# Designing a minibinder against RelE

How does a small protein grip a surface that mixes an exposed strand edge, hydrophobic patches and charged side chains? The edge offers backbone hydrogen bonds, the patches offer nonpolar contact, and the charges need either water or a partner. Here that surface belongs to the addiction module toxin RelE from Bacillales.

Target sequence: MSEGEIEQSRKFVELSSFTSAWRQLGLTEDDLLELETILMKSPKAAPVIRGTGGLRKIRFAPSHTNKGKSGSYRVTYLDIDQEFLIILLVVFNKSESDNLSQAERNNLKKIVERLKTYYGGD

Starting binder, 70 residues: MVDSAAEVIRIMERMVRDGLYGKTLKVEITPEVWLALQKALPRDLLNAHIIRFTEEPGKPGILTLHLRPQ

Folding the sequences together gives this model.
């Protein structure tokens, strides 16, 4: 049995913040398909942001819009594996700060807890 | 607008059967409807497709369903 096919399949939920940012950055539906494919193959490969209760951040460099070799964007997401679900929260340009204050991490933790309750069956 | 898990699944199966992958479906999702959908969603449908819901800005509980073949 091939790894990452049946057991790694995921549904996706886009928060409105993600949809809005994706569009504002000029990213396309084909770029989104590329991101989804990457996440389905390795939903837990990206590191968890400390203090957020499970929010992960992945580097994303879409192949369709340019040939850049470095990650141009960061995508934050939550993997609720018992529900086969990935929630896409935010996307932002790499040039934005990657350092989050403790207050920002606490706020993200509250958001993550609400998402787990609403979409995670708990 | 659709507000039951069974109807969502019936429509998804019709979309697959009829090849209507460019169409979308608005669903009213409470946590109870969401849970019922997750319990009833056929594994074959999940494994052969990318299933994506997008949140409606400013309208909690209203999602748009997108379905694409993997």
């Amino acid at each position: 049995m091939s790894e990452g096919e049946i057991e790694q399949s995921r549904k996706f939920v886009e928060l409105s913040s993600f949809t809005s940012a994706w569009r504002q950055l000029g990213l396309t539906e084909d770029d989104l398909l590329e991101l989804e494919t990457i996440l389905m193959k390795s939903p837990k490969a990206a590191p968890v942001i400390r203090g957020t209760g499970g929010l992960r951040k992945i580097r994303f460099a879409p192949s369709h819009t340019n040939k850049g070799k470095s990650g141009s964007y960061r995508v934050t997401y939550l993997d609720i594996d018992q529900e086969f679900l990935i929630i896409l929260l935010v996307v932002f340009n790499k040039s934005e700060s990657d350092n989050l204050s403790q207050a920002e991490r606490n706020n993200l933790k509250k958001i993550v807890e609400r998402l787990k309750t609403y979409y995670g069956g708990d | 607008m659709v507000d039951s898990a069974a109807e969502v699944i019936r429509i998804m199966e019709r979309m697959v059967r009829d090849g209507l992958y460019g169409k979308t479906l608005k669903v009213e999702i409470t946590p109870e409807v969401w849970l019922a959908l997750q319990k009833a969603l056929p594994r074959d449908l999940l494994n052969a497709h990318i299933i994506r819901f997008t949140e409606e800005p400013g309208k909690p509980g209203i999602l748009t369903l997108h379905l694409r073949p993997q």

All structures are predicted, and changes in binding reflect a model's assessment of each variant's interface rather than measurements.

Initially, the binder's second strand pairs with target Phe12 and Glu14, while its second and third helices cover target Lys11, Phe84 and Tyr119. Each trial mutates the working design, the best binder so far.

## Beside the target's tyrosines

Trial 1, with serine in place of Thr30 and glutamine in place of Leu63, gives a much poorer predicted binder. Thr30, in a loop, only grazes target Tyr118, as Leu63 on the third strand does target Tyr119. The variant has no reliable docked position, which such light contacts hardly explain. A polar glutamine might disturb the binder's own packing.

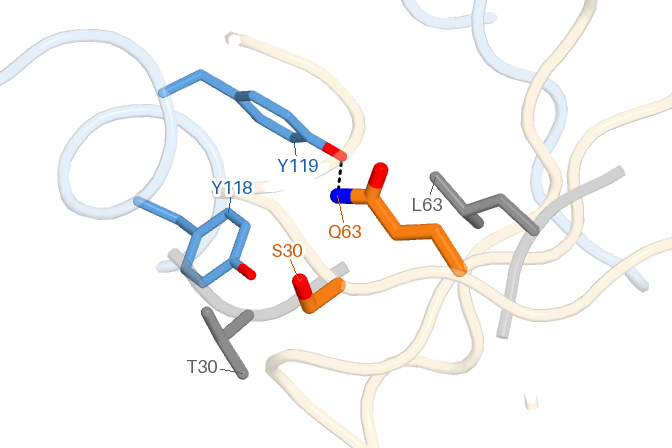
Ser30 and Gln63 near target Tyr118 and Tyr119, with old side chains gray, new ones orange and target residues blue. Here and below, any dashes link polar atoms that lie close in one sampled model; the text goes by what most predictions agree on, which may be fewer bonds.

## The paired strand and its surroundings

Trial 2 puts valine in place of Thr54 and aspartate in place of Glu55, and is strongly favored by the calculation. Valine, on the paired strand, lies against target Glu14 as threonine did. In the next loop, Asp55 gives up glutamate's backbone pairing with target Glu14 and its contacts with Leu15 and Tyr119. Binder Lys26 gains a salt bridge to target Glu29, while contacts with target Tyr118 disappear. These exchanges do not clearly explain the gain. Both mutations enter the working design.

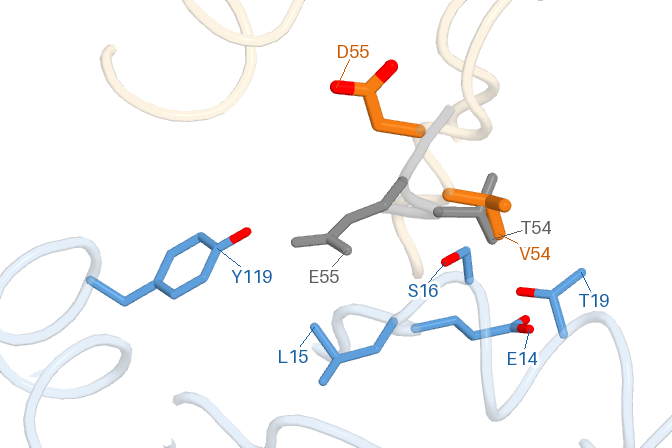
Val54 and Asp55 with target Glu14, Leu15, Ser16, Thr19 and Tyr119.

In trial 3, glutamine in place of Arg43 and valine in place of Ile51 leave predicted binding about level. Gln43, in the third helix, only brushes target Phe84, where arginine rested. Val51 keeps the backbone pairing with target Phe12, as expected of another β-branched residue suited to strands. Neither is kept.

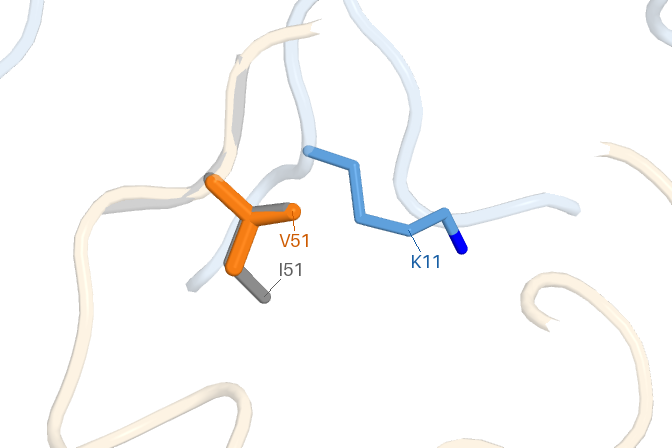
Val51 beside target Lys11.

Trial 4 combines isoleucine in place of Leu35, tyrosine in place of Phe53 and lysine in place of Glu56. The calculation is indifferent, and the working design stands. Helix position 35 and loop position 56 lack stable target contacts before and after. Tyr53 pairs with target Phe12 and Glu14 through its backbone, which needs no added hydroxyl.

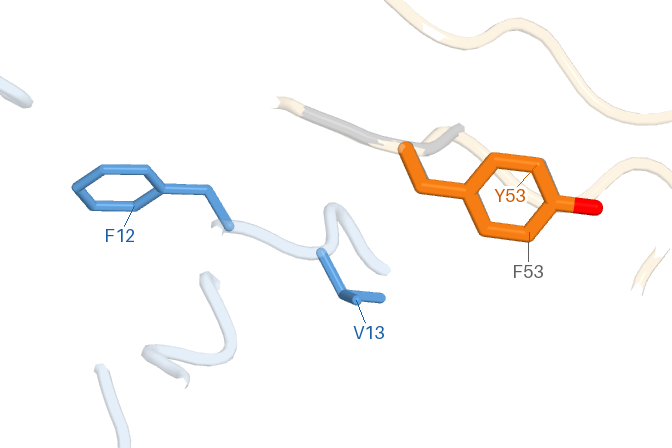
Tyr53 beside target Phe12 and Val13.

With threonine in place of Gln38 and tryptophan in place of Ile51, trial 5 underperforms badly in silico. Thr38, in the second helix, still touches target Lys11. Trp51 retains its backbone pairing and now also presses on that lysine, while binder Leu41 loses contact with it. The bulky indole may crowd this corner, or threonine may suit the helix poorly.

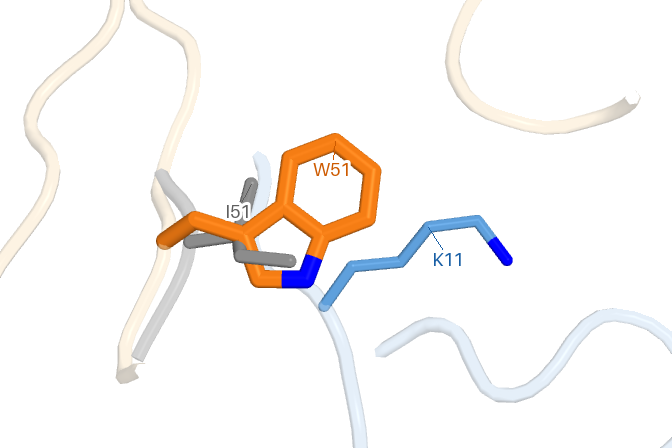
Trp51 beside target Lys11.

Trial 6 has aspartate in place of Leu20, threonine in place of Val54 and arginine in place of Glu56, and is a better predicted binder. Loop positions 20 and 56 make no lasting target contact in either form. The restored Thr54 adds a hydrogen bond to target Glu14, which valine's side chain cannot make, and touches target Thr19. Binder Asp55 regains backbone pairing with that glutamate, and Gln38 bonds to the backbone of target Tyr119, although Arg52 loses its salt bridge to target Glu14. The hydroxyl may help, but so might the altered surface charges. All three mutations carry forward.

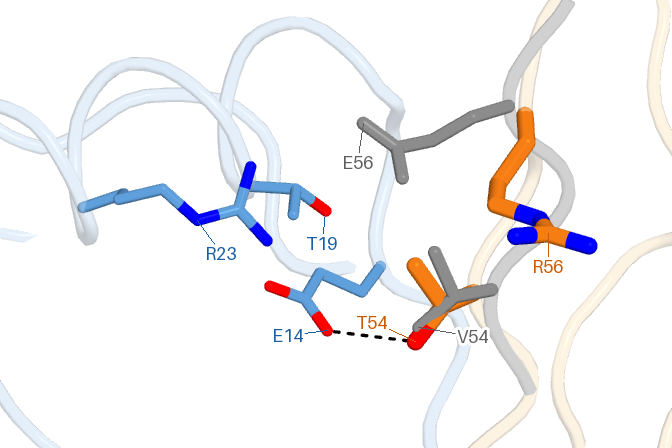
Thr54 and Arg56 with target Glu14, Thr19 and Arg23.

## The acidic patch and neighboring helices

Trial 7 introduces glutamate in place of Gln38, tyrosine in place of Arg52 and aspartate in place of Phe53, and is heavily disfavored by the calculation. In the working design, Arg52 reaches from the paired strand across target Phe12, Glu14 and Leu32, forming salt bridges with Glu29 and Glu36. The variant cannot be placed with confidence. Removing a cation and adding two acids plausibly clashes with this acidic surface.

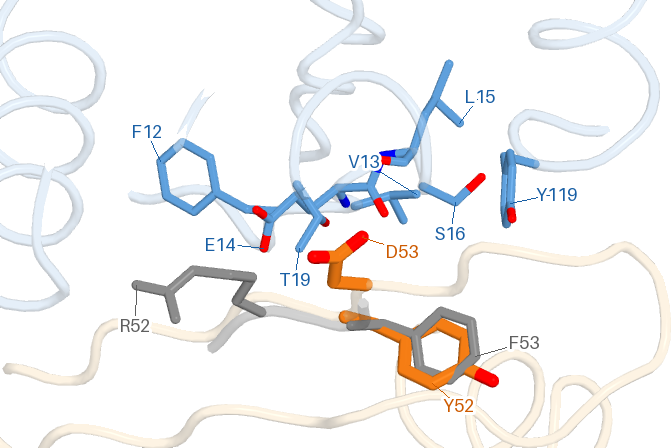
Tyr52 and Asp53, overlaid on the earlier design's pose, near target Phe12, Val13, Glu14 and Tyr119.

Trial 8, with tyrosine in place of Leu46 and histidine in place of Arg52, underperforms in silico. Tyr46, in the third helix, bonds to the backbone of target Ser9 but loses leucine's contacts with target Arg10 and Phe84. His52 keeps the packing and hydrogen-bonds to target Glu14 and Glu36, yet both salt bridges vanish. A shorter, mostly neutral side chain probably complements the acids less well, though Tyr46 may share the cost.

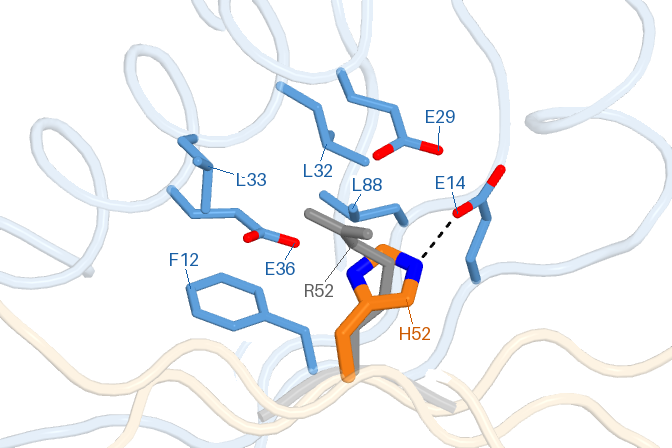
His52 among target Phe12, Glu14, Glu29, Leu32 and Glu36.

Trial 9 uses proline in place of both Arg43 and Ile50, yielding a poorer predicted binder. Pro43 leaves target Phe84. On the paired strand, Ile50 touched target Leu33, Glu36 and Met40, whereas Pro50 reaches only Met40. Besides covering less surface, proline lacks an amide hydrogen and restricts the backbone, so either mutation could distort the fold.

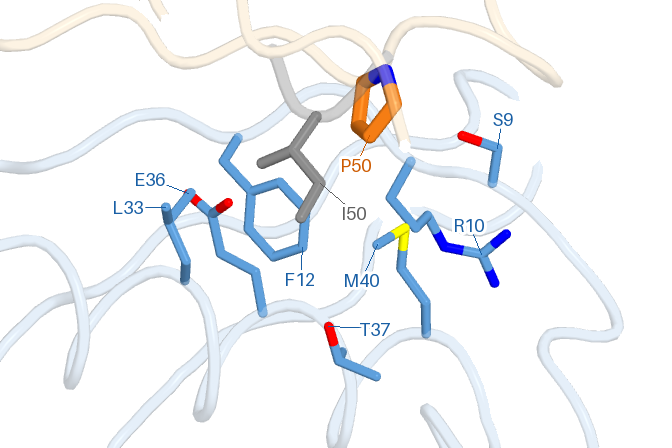
Pro50 with target Phe12, Leu33, Glu36 and Met40.

## The edges of the site

Trial 10 brings lysine in place of Arg43, tryptophan in place of Phe53 and glutamate in place of Asp55. It performs comparably in silico and is not adopted. Lysine rests on target Phe84 as arginine did, and Trp53 preserves the strand pairing. Glu55 reaches farther, to target Leu15 and Ser16, without evident benefit.

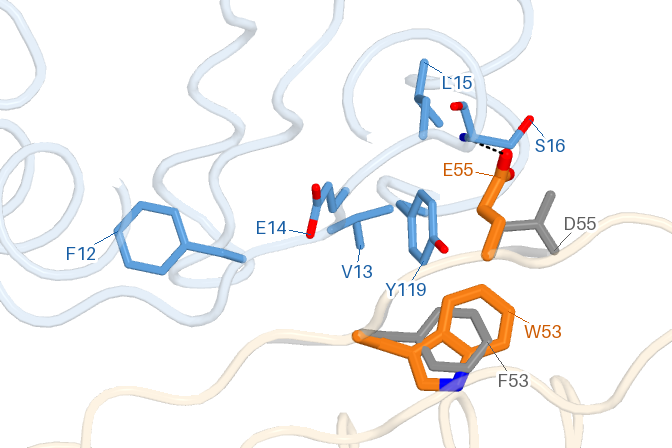
Trp53 and Glu55 along target Phe12, Val13, Glu14, Leu15 and Ser16.

For trial 11, phenylalanine in place of Leu46, glutamate in place of Asp55 and lysine in place of Arg68 leave the prediction essentially unchanged. Phe46 covers target Ser9, Arg10, Lys11 and Phe84, just as leucine did. Glu55 adds contacts with target Val13 and Tyr119, and loop residue 68 trades target Met40 for a salt bridge with Glu7. New contacts need not improve a design, and these mutations are dropped.

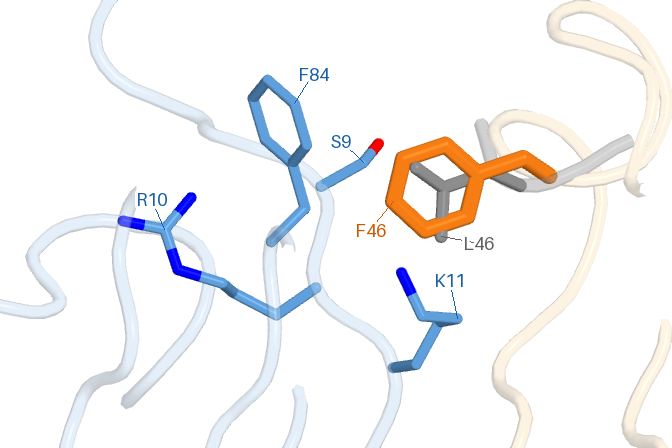
Phe46 against target Ser9, Arg10, Lys11 and Phe84.

Trial 12 pairs methionine in place of Gln38 with phenylalanine in place of Leu46, and is neither favored nor disfavored. Met38 still lies on target Lys11 but forfeits the hydrogen bond to target Tyr119, suggesting that bond is dispensable. Phe46 again matches leucine's contacts. The working design stays.

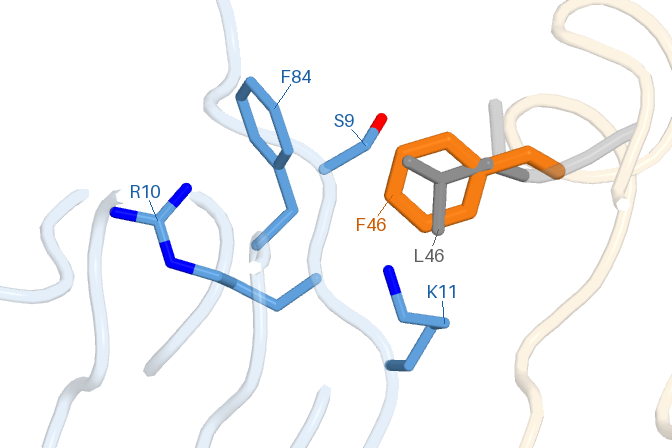
Phe46 with target Ser9, Arg10, Lys11 and Phe84.

## Across the central strand

Trial 13, with glutamine in place of Arg52, arginine in place of Phe53 and methionine in place of Gln70, is disfavored by the calculation. Gln52 touches only target Phe12 and forms no salt bridges. Arg53 keeps the backbone pairing but does not inherit those bridges, presumably because adjacent strand residues point in opposite directions. Losing the aromatic ring may also matter. Terminal residue 70 has no stable target contact either way.

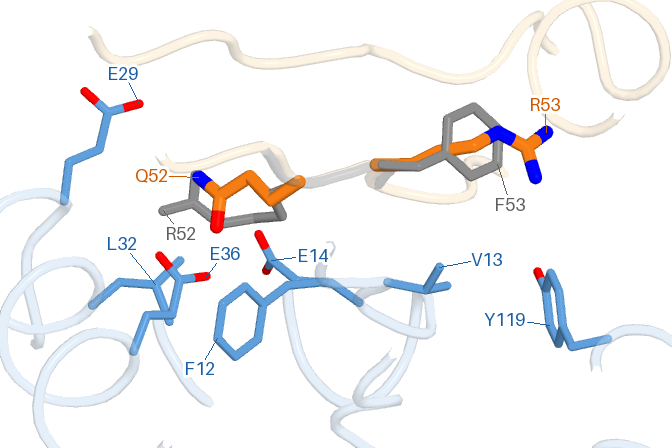
Gln52 and Arg53 with target Phe12, Val13, Glu14, Glu29 and Glu36.

Trial 14 carries isoleucine in place of Leu41, phenylalanine in place of Arg52 and glutamine in place of His66, and is a far poorer predicted binder. Loop residue Leu41 lay against target Lys11, and third-strand His66 against target Leu33. The variant finds no dependable pose. Phenylalanine cannot pair with glutamates, making position 52 the likeliest cause, though its effect is not isolated.

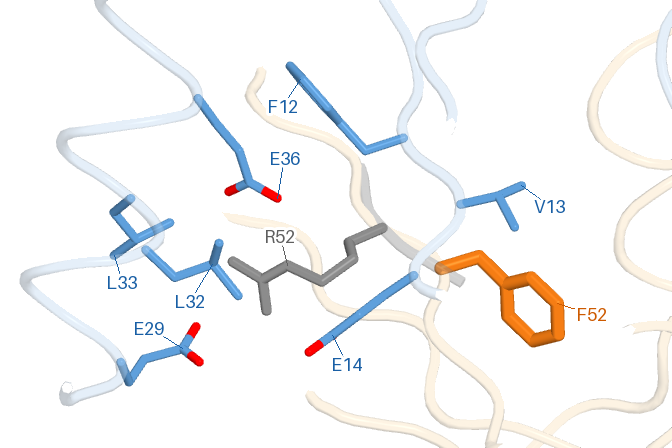
Phe52, overlaid on the earlier design's pose, among target Phe12, Glu14, Glu29, Leu32 and Glu36.

## The flanking contacts

In trial 15, glycine in place of Arg43 and methionine in place of Arg68 make little difference in silico and are not retained. Gly43 loses target Phe84, while Met68 takes over arginine's contact with target Met40. Neither position seems to need its charge.

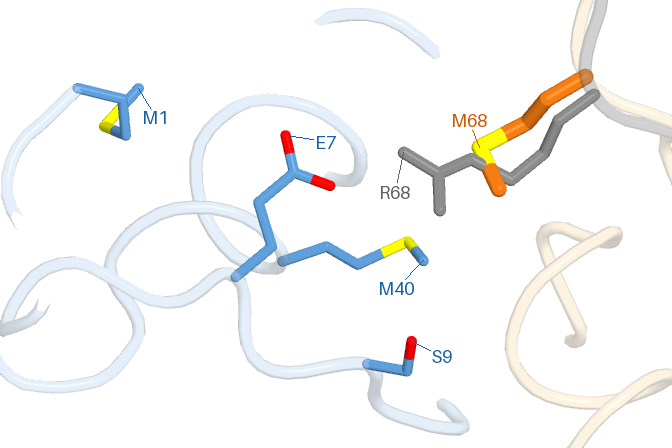
Met68 near target Glu7, Ser9 and Met40.

Trial 16 has methionine in place of Gln38, glutamate in place of Asp55 and arginine in place of His66. It is a similar predicted binder, so the working design remains. Met38 trades its hydrogen bond to target Tyr119 for packing, Glu55 hydrogen-bonds to that tyrosine, and binder Trp34 loses contact with it. Arg66 touches target Leu33 as histidine did.

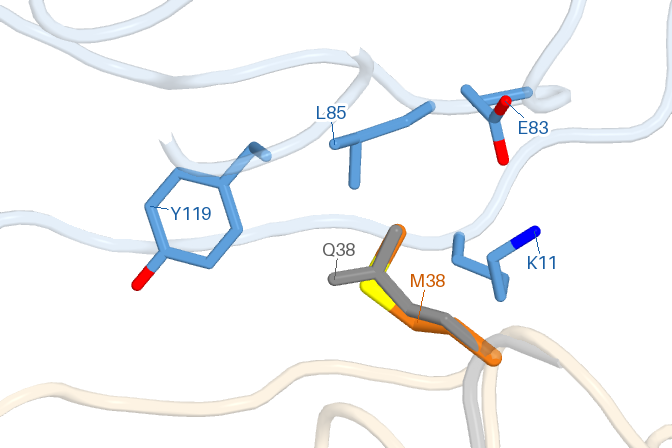
Met38 with target Lys11, Glu83, Leu85 and Tyr119.

## The whole interface

The best design comes from trial 6. It is a much better predicted binder than the start, with a confidently modelled interface, and differs only by Asp20, Asp55 and Arg56.

Final sequence: MVDSAAEVIRIMERMVRDGDYGKTLKVEITPEVWLALQKALPRDLLNAHIIRFTDRPGKPGILTLHLRPQ

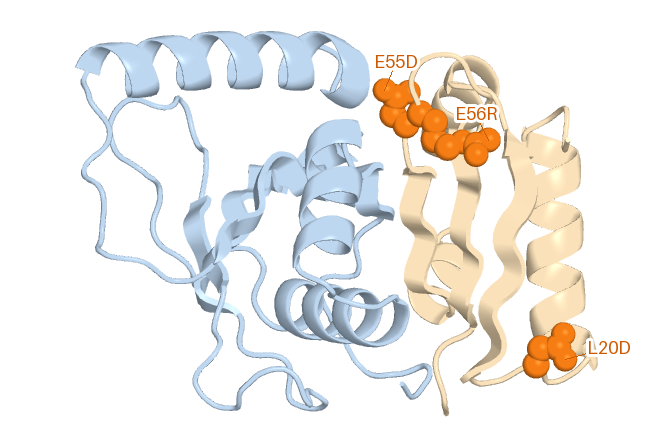
The final complex, with target pale blue, binder pale orange and side chains that differ from the start as orange spheres.

The predictions favor a binder strand whose residues 51, 53 and 55 pair through their backbones with target Phe12 and Glu14. Arginine at 52 suits the site, offering a long stem for packing and a charge for target Glu29 and Glu36. Every variant replacing it fares worse, although all carry other mutations.

Around it, the favored binder has isoleucine at 50 over target Leu33 and Met40, a compact branched residue at 51, an aromatic at 53 and threonine at 54 beside target Glu14. Leucine or phenylalanine fits at 46. Binder Trp34 and Lys26 also contact the target but go untested. Position 38 accepts glutamine or methionine, 55 now takes either acid, and 43 and 68 tolerate several side chains.

With the caution that mutations came in groups, the calculation argues against neutral residues at 52, bulk at 51, charge at 53, and proline in the paired strand or third helix.